Sequence edits to an antibody Fv against a HicB family protein from Cyanophyceae

Target, HicB family protein (Cyanophyceae), possibly one domain of it: MLTYKGYTGNIEIDLDTGILFGRVLDIKDVITFQGQTVEEARQEFYNSIDDYLEFCEELGETPEQPLADQLTFQKTP
Starting antibody Fv, heavy and light variable domains: VH: QVQLQQSGAELMKPGASVKISCKATGYISRNFSIEWVKQRPGHGLEWIGEINIYYGNTHYNEKFKGKATFTADKSSNTAYMQLSSLTSEDSAVYYCARHLNFRGYGIDYWGQGTSVTVSS VL: DIKMTQSPSSMYASLGERVTITCKASQDIGDYLNWFQQKPGKSPKTLIYRADSLLDGVPSRFSGSGSGQDYSLTISSLEYEDMGIYYCLQSYDYPFTFGSGTKLEIK

This is the structural model for those sequences.
């Protein structure tokens, strides 16, 4: 599990191509990344989050925060 | 500030091929695709397909498979569309546009268009 | 393919009138809907993204609404500069498809 600037992500392998594909978890926005190695995919995870944050600033929109904030004090799923 | 600069108008003979460029300046990232759109005179807009400049992933409208081929140069932030075996049906204005894969954003900026005219 | 049915195909309206243009999708498209304006000889210009969000620099008299299969673009008070052809686009599923366009003419 990857972490960066409060975001978390996972990586999966496409067994046909060997490409590592990932997405940011626990948000409605779709942020994805890919790489040919774990190190490359981790760097692309960082870069995709930075790109998302810069884009939100360009539009004047507030970036979505991970872990649905409305559930912050709840103990059950 | 995002700008999409397309190559200039082309006058072509039937059977030839043409390659249109779309250079993106300003903010372009891994989460954006370049869409290609056809507009014939007096007709609406038709989606040809898309390419992600960073990863090279493509999607084609089935109607244009065999007609259109997408490539990209990541180092220059330029997408290309090649149209092969040109006929008069290919005479149109072709647009590139930036597409954001984030939930529902879609297309936000358009290139100025490239006119392709195929003599009959 | 998802069909986008746009209505009307053309219309006349007077300055200051409220104008509404609709797009109906053949299935739920989850607010994956843009609205564009195209003036003669120009490229399309994006007005609305995500069904109801104005792109920066678009006049506030434009608004988008709808969900599921039914979407609308509204101009609250028509101005001369609003003449042109309006298109919707769904980007929910491949192939992406446009509405056929609405030509807006001012009396």
């Amino acid at each position: 599990m990857l972490t960066y600037k409060g975001y978390t992500g996972n990586i999966e392998i496409d067994l046909d191509t060997g490409i590592l594909f990932g997405r940011v978890l626990d948000i409605k926005d779709v942020i994805t990344f890919q790489g040919q190695t774990v190190e490359e995919a981790r760097q692309e995870f960082y870069n995709s989050i930075d790109d998302y944050l810069e884009f939100c600033e360009e539009l004047g929109e507030t970036p979505e925060q991970p872990l649905a904030d409305q559930l912050t004090f709840q103990k059950t799923p | 500030q995002v700008q999409l600069q397309q190559s200039g108008a082309e006058l072509m003979k039937p059977g030839a091929s043409v390659k249109i460029s779309c250079k993106a300046t300003g903010y372009i990232s891994r989460n954006f695709s370049i869409e290609w759109v056809k507009q014939r005179p007096g007709h609406g807009l038709e989606w040809i397909g898309e390419i992600n400049i960073y990863y090279g992933n493509t999607h084609y409208n089935e109607k244009f498979k065999g007609k259109a081929t997408f490539t990209a140069d990541k180092s220059s932030n330029t997408a290309y569309m090649q149209l092969s075996s040109l006929t008069s049906e290919d005479s149109a204005v072709y647009y590139c546009a930036r597409h954001l894969n984030f939930r529902g954003y879609g297309i936000d900026y358009w290139g100025q268009g490239t006119s392709v005219t195929v003599s009959s | 393919d998802i069909k986008m049915t746009q209505s009307p195909s053309s219309m006349y309206a007077s300055l200051g009138e409220r104008v509404t243009i609709t797009c109906k999708a053949s299935q739920d498209i989850g607010d994956y809907l843009n609205w564009f304006q195209q003036k003669p000889g120009k490229s399309p210009k994006t007005l609305i993204y995500r069904a109801d969000s104005l792109l920066d620099g678009v006049p506030s008299r434009f608004s988008g609404s709808g969900s599921g299969q039914d979407y609308s673009l509204t101009i609250s008070s028509l101005e001369y500069e609003d003449m042109g052809i309006y298109y919707c686009l769904q980007s929910y599923d491949y192939p992406f498809t446009f509405g056929s366009g609405t030509k807006l003419e001012i009396k």

All structures and binding outcomes described here were computed, not measured in the laboratory. Residues are numbered sequentially along each chain shown, and "heavy" and "light" always refer to the antibody.

Step 1. The first edit was heavy R30Q, in CDR-H1. In the starting design, which served as the first current lead, Arg30 lay against target Glu44 and Asn47 and formed salt bridges with target Glu44 and Asp51. The variant came out level with the current lead in the prediction, so the starting design was kept. Gln30 hydrogen-bonded to both the side chain and the backbone of target Glu44 and rested on target Ser48. Nearby, heavy Ser29 gained a hydrogen bond to target Asp51, while heavy Tyr27 lost its bond to that residue's backbone and heavy Phe32 lost contact with target Phe55. The new polar contacts may have offset the loss of charge pairing.

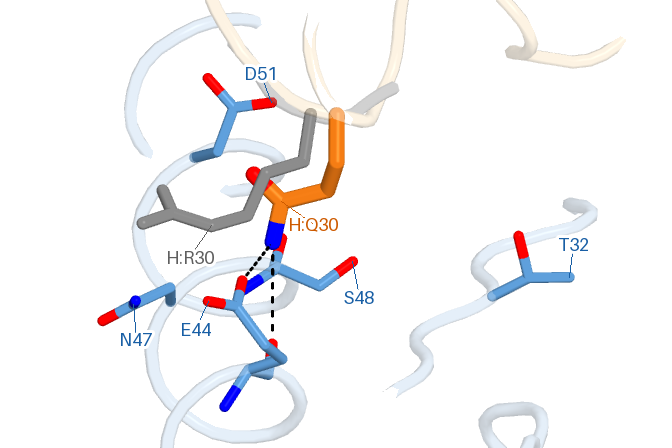
Close-up of heavy R30Q with target Thr32, Glu44, Asn47, Ser48 and Asp51; the old side chain is gray, the new one orange and the target's residues blue. Throughout, dashed lines are the polar contacts of just the one model drawn; the text counts only contacts that most of the models share.

Step 2. Heavy F102N changed a CDR-H3 residue whose aromatic ring sat against target Val30, Tyr52 and Phe55. The edit is predicted to bind worse than the current lead and was not carried forward. Asn102 could not be placed with confidence, so its contacts are unknown. A small, polar side chain is probably a poor substitute for a large aromatic ring beside these mostly hydrophobic neighbors.

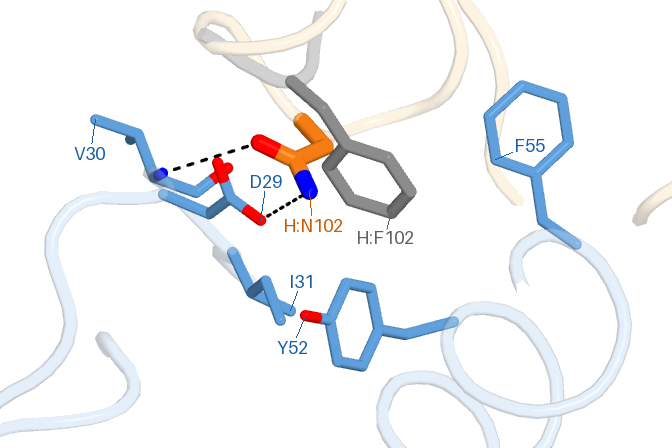
Close-up of heavy F102N with target Asp29, Val30, Ile31, Tyr52 and Phe55.

Step 3. Heavy S29K, in CDR-H1, replaced a small serine that rested against target Asp51. With lysine there, the antibody came out ahead in the prediction and became the current lead. Lys29 kept the contact with target Asp51 and added a salt bridge with target Glu54. The antibody also settled differently on the target: heavy Asn31 gained a hydrogen bond to target Thr32, while heavy Tyr27 lost its contacts with target Asp51 and Phe55. The likely benefit is a positive charge placed near acidic target residues.

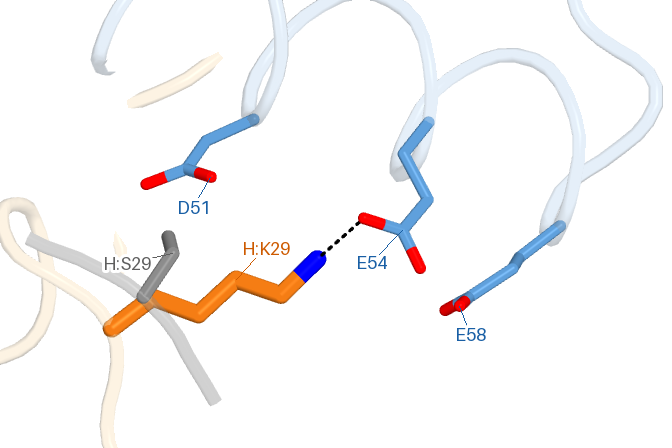
Close-up of heavy S29K with target Asp51, Glu54 and Glu58.

Step 4. Heavy F102N was tried again, now with Lys29 present. In this lead, Phe102 lay against target Ile31, Tyr52 and Phe55. The variant fell far behind in the prediction, and the lead was unchanged. Asn102 made only marginal contact with target Val30, Tyr52 and Phe55. The binding pose moved as well: heavy Lys29 touched target Phe55 but lost its salt bridge with Glu54, and heavy Arg30 no longer rested on target Glu44. New contacts from heavy Tyr54 to target Glu44 and from heavy Tyr105 to target Glu61 did not rescue the result. As in step 2, the loss of a large aromatic surface is the likeliest cause.

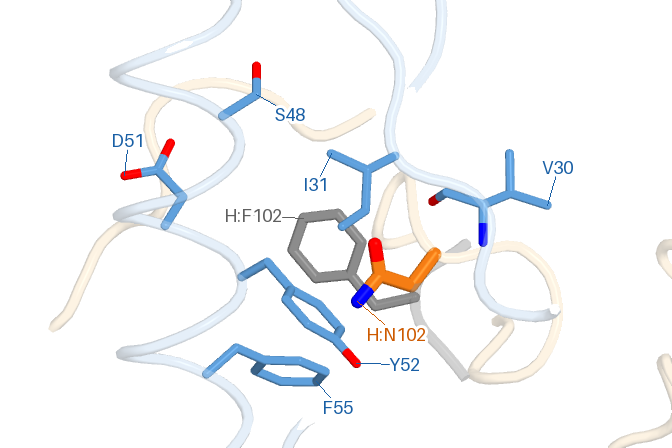
Close-up of heavy F102N, made with Lys29 present, with target Val30, Ile31, Ser48, Asp51, Tyr52 and Phe55.

Step 5. Light F96L exchanged an aromatic residue in CDR-L3 for a smaller aliphatic one. Phe96 had no lasting contact with the target. The prediction put the variant on a par with the current lead, which was retained. Leu96 made no lasting contact either, which fits a position that has little direct part in binding.

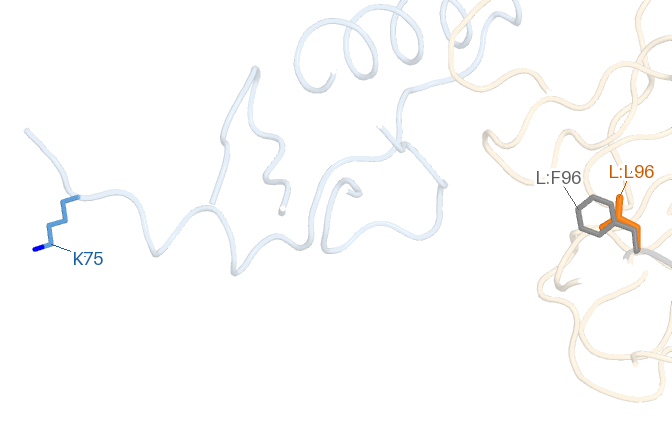
Close-up of light F96L with target Lys75.

Step 6. Heavy Y55T, in CDR-H2, removed a tyrosine that lay over target Gln34 and Glu44 and hydrogen-bonded to Glu44. The variant is predicted to bind worse, and the current lead stood. Thr55 only grazed target Gln34. The pose shifted, bringing heavy Phe102 against target Cys56, Leu59 and Glu61, but heavy Arg30 lost its packing on target Glu44 and heavy Asn31 its hydrogen bonds to target Thr32. Threonine keeps a hydroxyl group, but it is probably too small to cover the same surface.

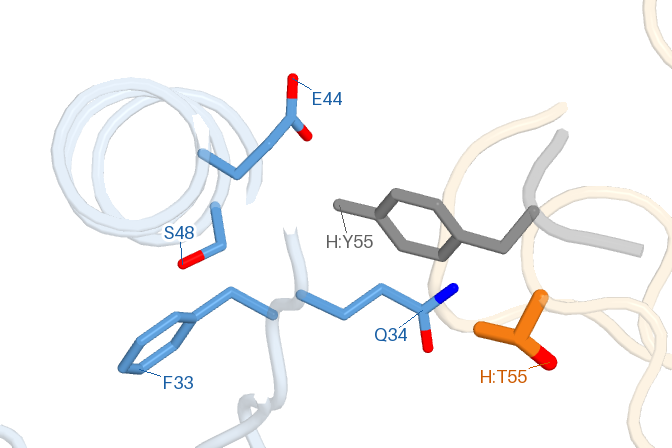
Close-up of heavy Y55T with target Phe33, Gln34, Glu44 and Ser48.

Step 7. Heavy H59W put a large aromatic side chain at a CDR-H2 position where His59 had no lasting target contact. No meaningful difference from the current lead was predicted, and the edit was not adopted. Trp59 found no lasting contact either, so the added bulk apparently gained nothing to hold.

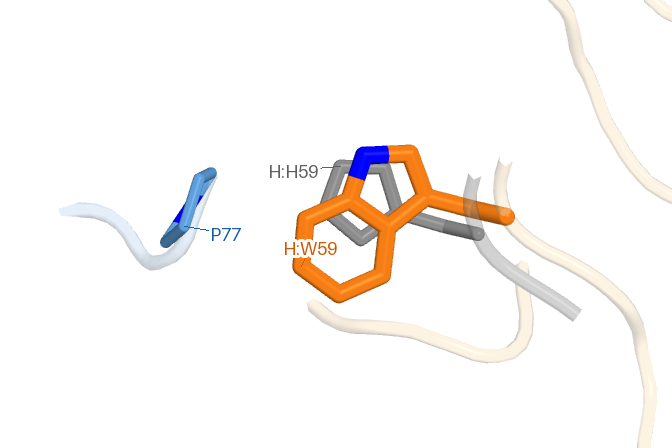
Close-up of heavy H59W with target Pro77.

Step 8. Heavy R30V returned to CDR-H1, where Arg30 rested on target Glu44 and Asn47 and formed salt bridges with target Glu44 and Asp51. The variant is predicted to bind far worse, leaving the current lead in place. Val30 could not be positioned reliably, so no new contacts can be described. Valine's side chain has neither charge nor hydrogen-bonding groups, which probably suits it poorly to this acidic, polar patch.

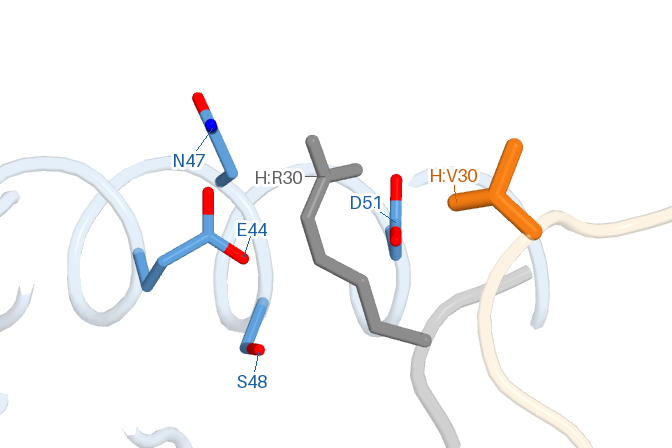
Close-up of heavy R30V, the variant laid onto the earlier design's pose, with target Glu44, Asn47, Ser48 and Asp51.

Step 9. Heavy Y27F, also in CDR-H1, removed only a hydroxyl group. Tyr27 had touched the target in the starting design but had no lasting contact in the current lead. The two versions came out even in the prediction, and the lead kept its tyrosine. Phe27 likewise made no lasting contact, so there was probably no interaction for the hydroxyl's removal to disturb.

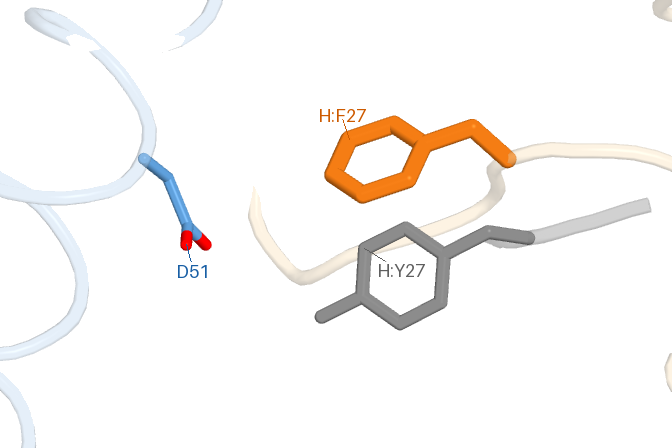
Close-up of heavy Y27F with target Asp51.

Step 10. Heavy R30Q was repeated, this time alongside Lys29. Arg30 again packed against target Glu44 and Asn47 and paired with the charges of target Glu44 and Asp51. This time the edit came out behind in the prediction and was dropped. Gln30 rested on target Asp51 but showed none of the hydrogen bonds to Glu44 seen in step 1. Without them, nothing evident made up for the missing positive charge.

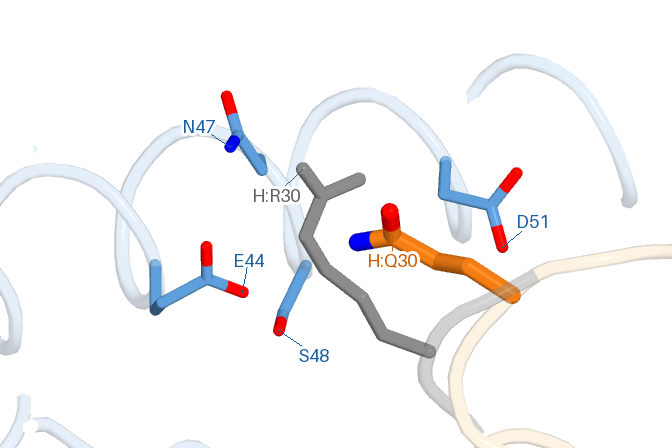
Close-up of heavy R30Q, made with Lys29 present, with target Glu44, Asn47, Ser48 and Asp51.

Step 11. Heavy R103L replaced a charged CDR-H3 residue with an aliphatic one. Arg103 packed on target Asp29, hydrogen-bonded to it through its own backbone, and formed salt bridges with target Asp29 and Glu61. The variant is predicted to bind better and became the current lead, now carrying Lys29 and Leu103. The backbone hydrogen bond to target Asp29 remained, while the leucine side chain settled against target Phe55, Cys56 and Glu61. Heavy Arg30 also gained contact with target Ser48. Hydrophobic contact, particularly with Phe55, may have outweighed the lost salt bridges.

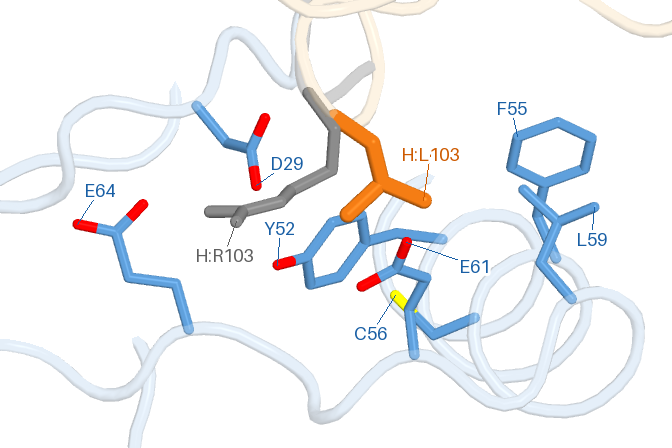
Close-up of heavy R103L with target Asp29, Tyr52, Phe55, Cys56, Leu59, Glu61 and Glu64.

Step 12. Heavy G104H gave a side chain to the neighboring CDR-H3 glycine, which had made only slight contact with target Asp29. The edit came out ahead in the prediction, and His104 joined Lys29 and Leu103 in the current lead. Yet His104 itself made only faint contact with target Lys28 and Asp29. The contacts do not explain the gain.

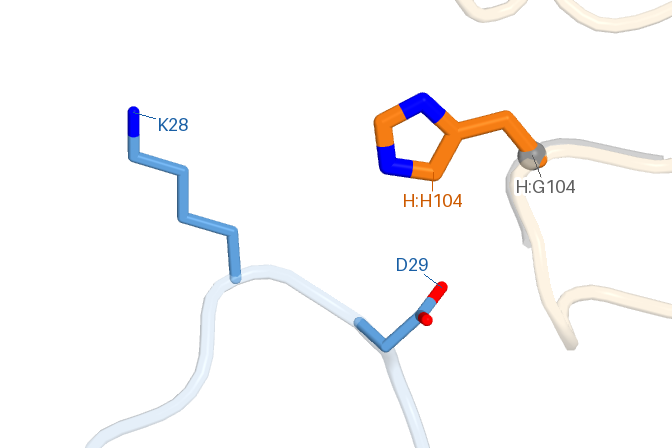
Close-up of heavy G104H with target Lys28 and Asp29.

Step 13. Heavy Y105E replaced a CDR-H3 tyrosine that packed against target Phe55 and Leu59. It is predicted to bind far worse than the current lead, which was kept. Glu105 held no lasting target contact. Elsewhere, heavy Asn31 lost its hydrogen bond to target Ser48, light Tyr49 lost its bond to target Glu61, and heavy Phe102 exchanged contact with target Asp51 for contact with Asp29. A negatively charged side chain is likely a poor match for hydrophobic Phe55 and Leu59.

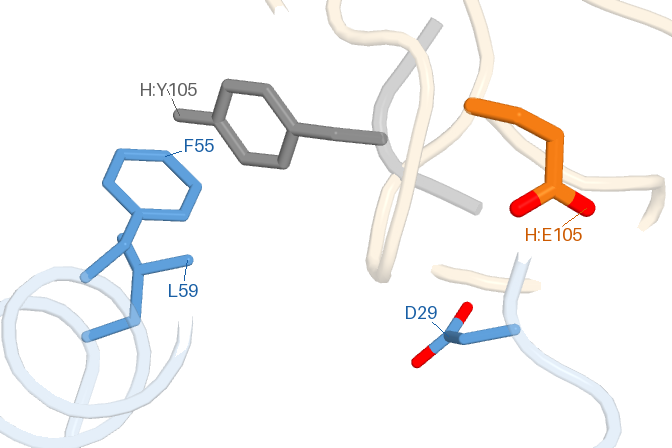
Close-up of heavy Y105E with target Asp29, Phe55 and Leu59.

Step 14. Heavy L103F tested an aromatic side chain where Leu103 packed against target Phe55, Cys56 and Glu61. The variant came out behind in the prediction, and leucine stayed. The backbone hydrogen bond to target Asp29 survived, but the side-chain packing did not. Heavy Tyr54 and Tyr55 gained contacts with target Glu44 and Gln34, while heavy Lys29 lost its salt bridge with target Asp51 and heavy Asn31 its bond to Ser48. The larger phenylalanine may simply fit this spot less well.

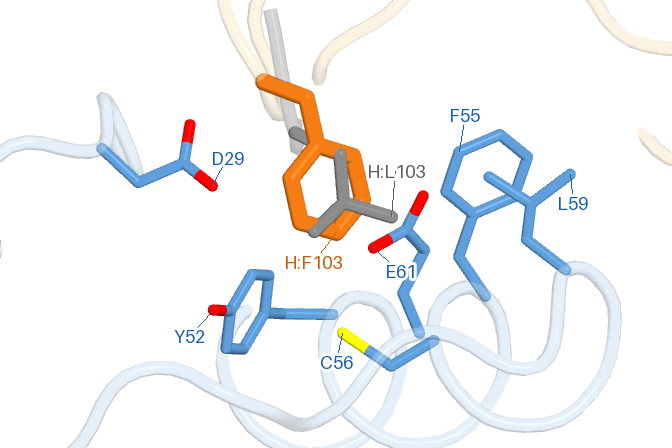
Close-up of heavy L103F with target Asp29, Tyr52, Phe55, Cys56, Leu59 and Glu61.

Step 15. Heavy L103H placed a more polar ring at the same position, again in place of Leu103's packing on target Phe55, Cys56 and Glu61. The prediction put it far behind the current lead, which did not change. His103 kept the backbone hydrogen bond to target Asp29, added one between its backbone and that of target Val30, and packed on Val30. It lost leucine's other contacts, and heavy Lys29 lost its contacts with target Asp51. Histidine's greater polarity probably suits the surface around Phe55 less well.

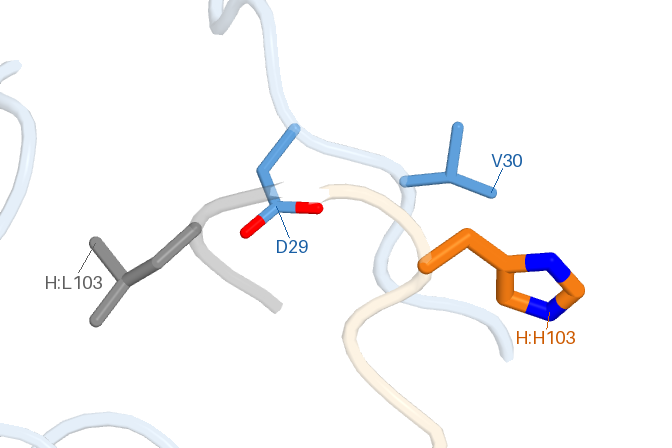
Close-up of heavy L103H, the old binder laid onto the new pose, with target Asp29 and Val30.

Step 16. Light Y49N changed a framework residue that hydrogen-bonded to target Glu61. The variant is predicted to bind far worse, and the current lead was retained. Asn49 made no lasting target contact. The pose moved, and heavy Lys29 exchanged its contacts with target Asp51 for packing on target Phe55. Asparagine is polar but shorter than tyrosine, so it may not have reached Glu61.

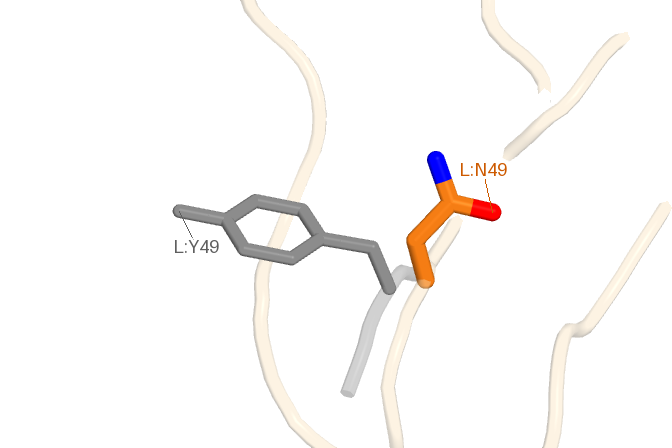
Close-up of light Y49N, the old binder laid onto the new pose, with no target residue close enough to be drawn.

The best design overall was therefore the lead from step 12, carrying heavy S29K/R103L/G104H. It is predicted to bind far better than the starting design, though confidence in its modelled interface is only moderate.

Final antibody Fv, heavy and light variable domains: VH: QVQLQQSGAELMKPGASVKISCKATGYIKRNFSIEWVKQRPGHGLEWIGEINIYYGNTHYNEKFKGKATFTADKSSNTAYMQLSSLTSEDSAVYYCARHLNFLHYGIDYWGQGTSVTVSS VL: DIKMTQSPSSMYASLGERVTITCKASQDIGDYLNWFQQKPGKSPKTLIYRADSLLDGVPSRFSGSGSGQDYSLTISSLEYEDMGIYYCLQSYDYPFTFGSGTKLEIK

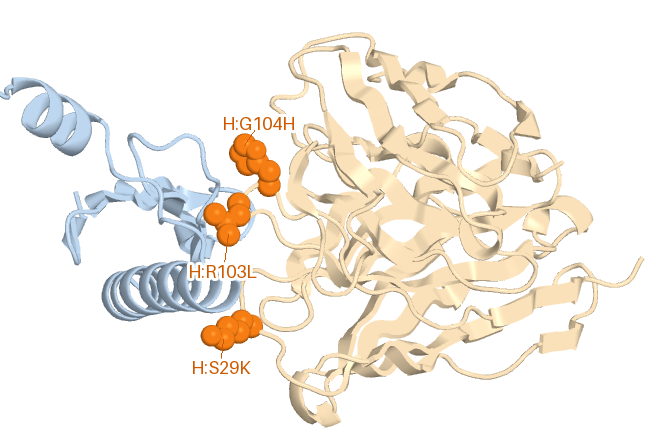
The whole final complex, with the target in pale blue, the binder in pale orange, and the side chains that differ from the start shown as orange spheres.

What this target wants from a binder, as far as the predictions show, is positive charge from CDR-H1 and mostly hydrophobic contact from CDR-H3. Lysine at heavy 29 and arginine at heavy 30 are favored near target Glu44, Asp51 and Glu54. Glutamine at 30 held level only before Lys29 was present, and valine fared much worse. Around target Phe55, the predictions favor aromatic residues at heavy 102 and 105 and leucine at 103, where arginine, phenylalanine and histidine all did less well. Tyrosine is favored at heavy 55, over target Gln34 and Glu44, and at light 49, beside target Glu61. Histidine at heavy 104 helped for reasons that remain unclear. The changes to avoid are small or polar replacements for the aromatic contact residues, a negative charge at heavy 105, and loss of the positive charge at heavy 30. The single edits tried at heavy 27, heavy 59 and light 96, where the side chains lacked lasting contact, made no clear difference.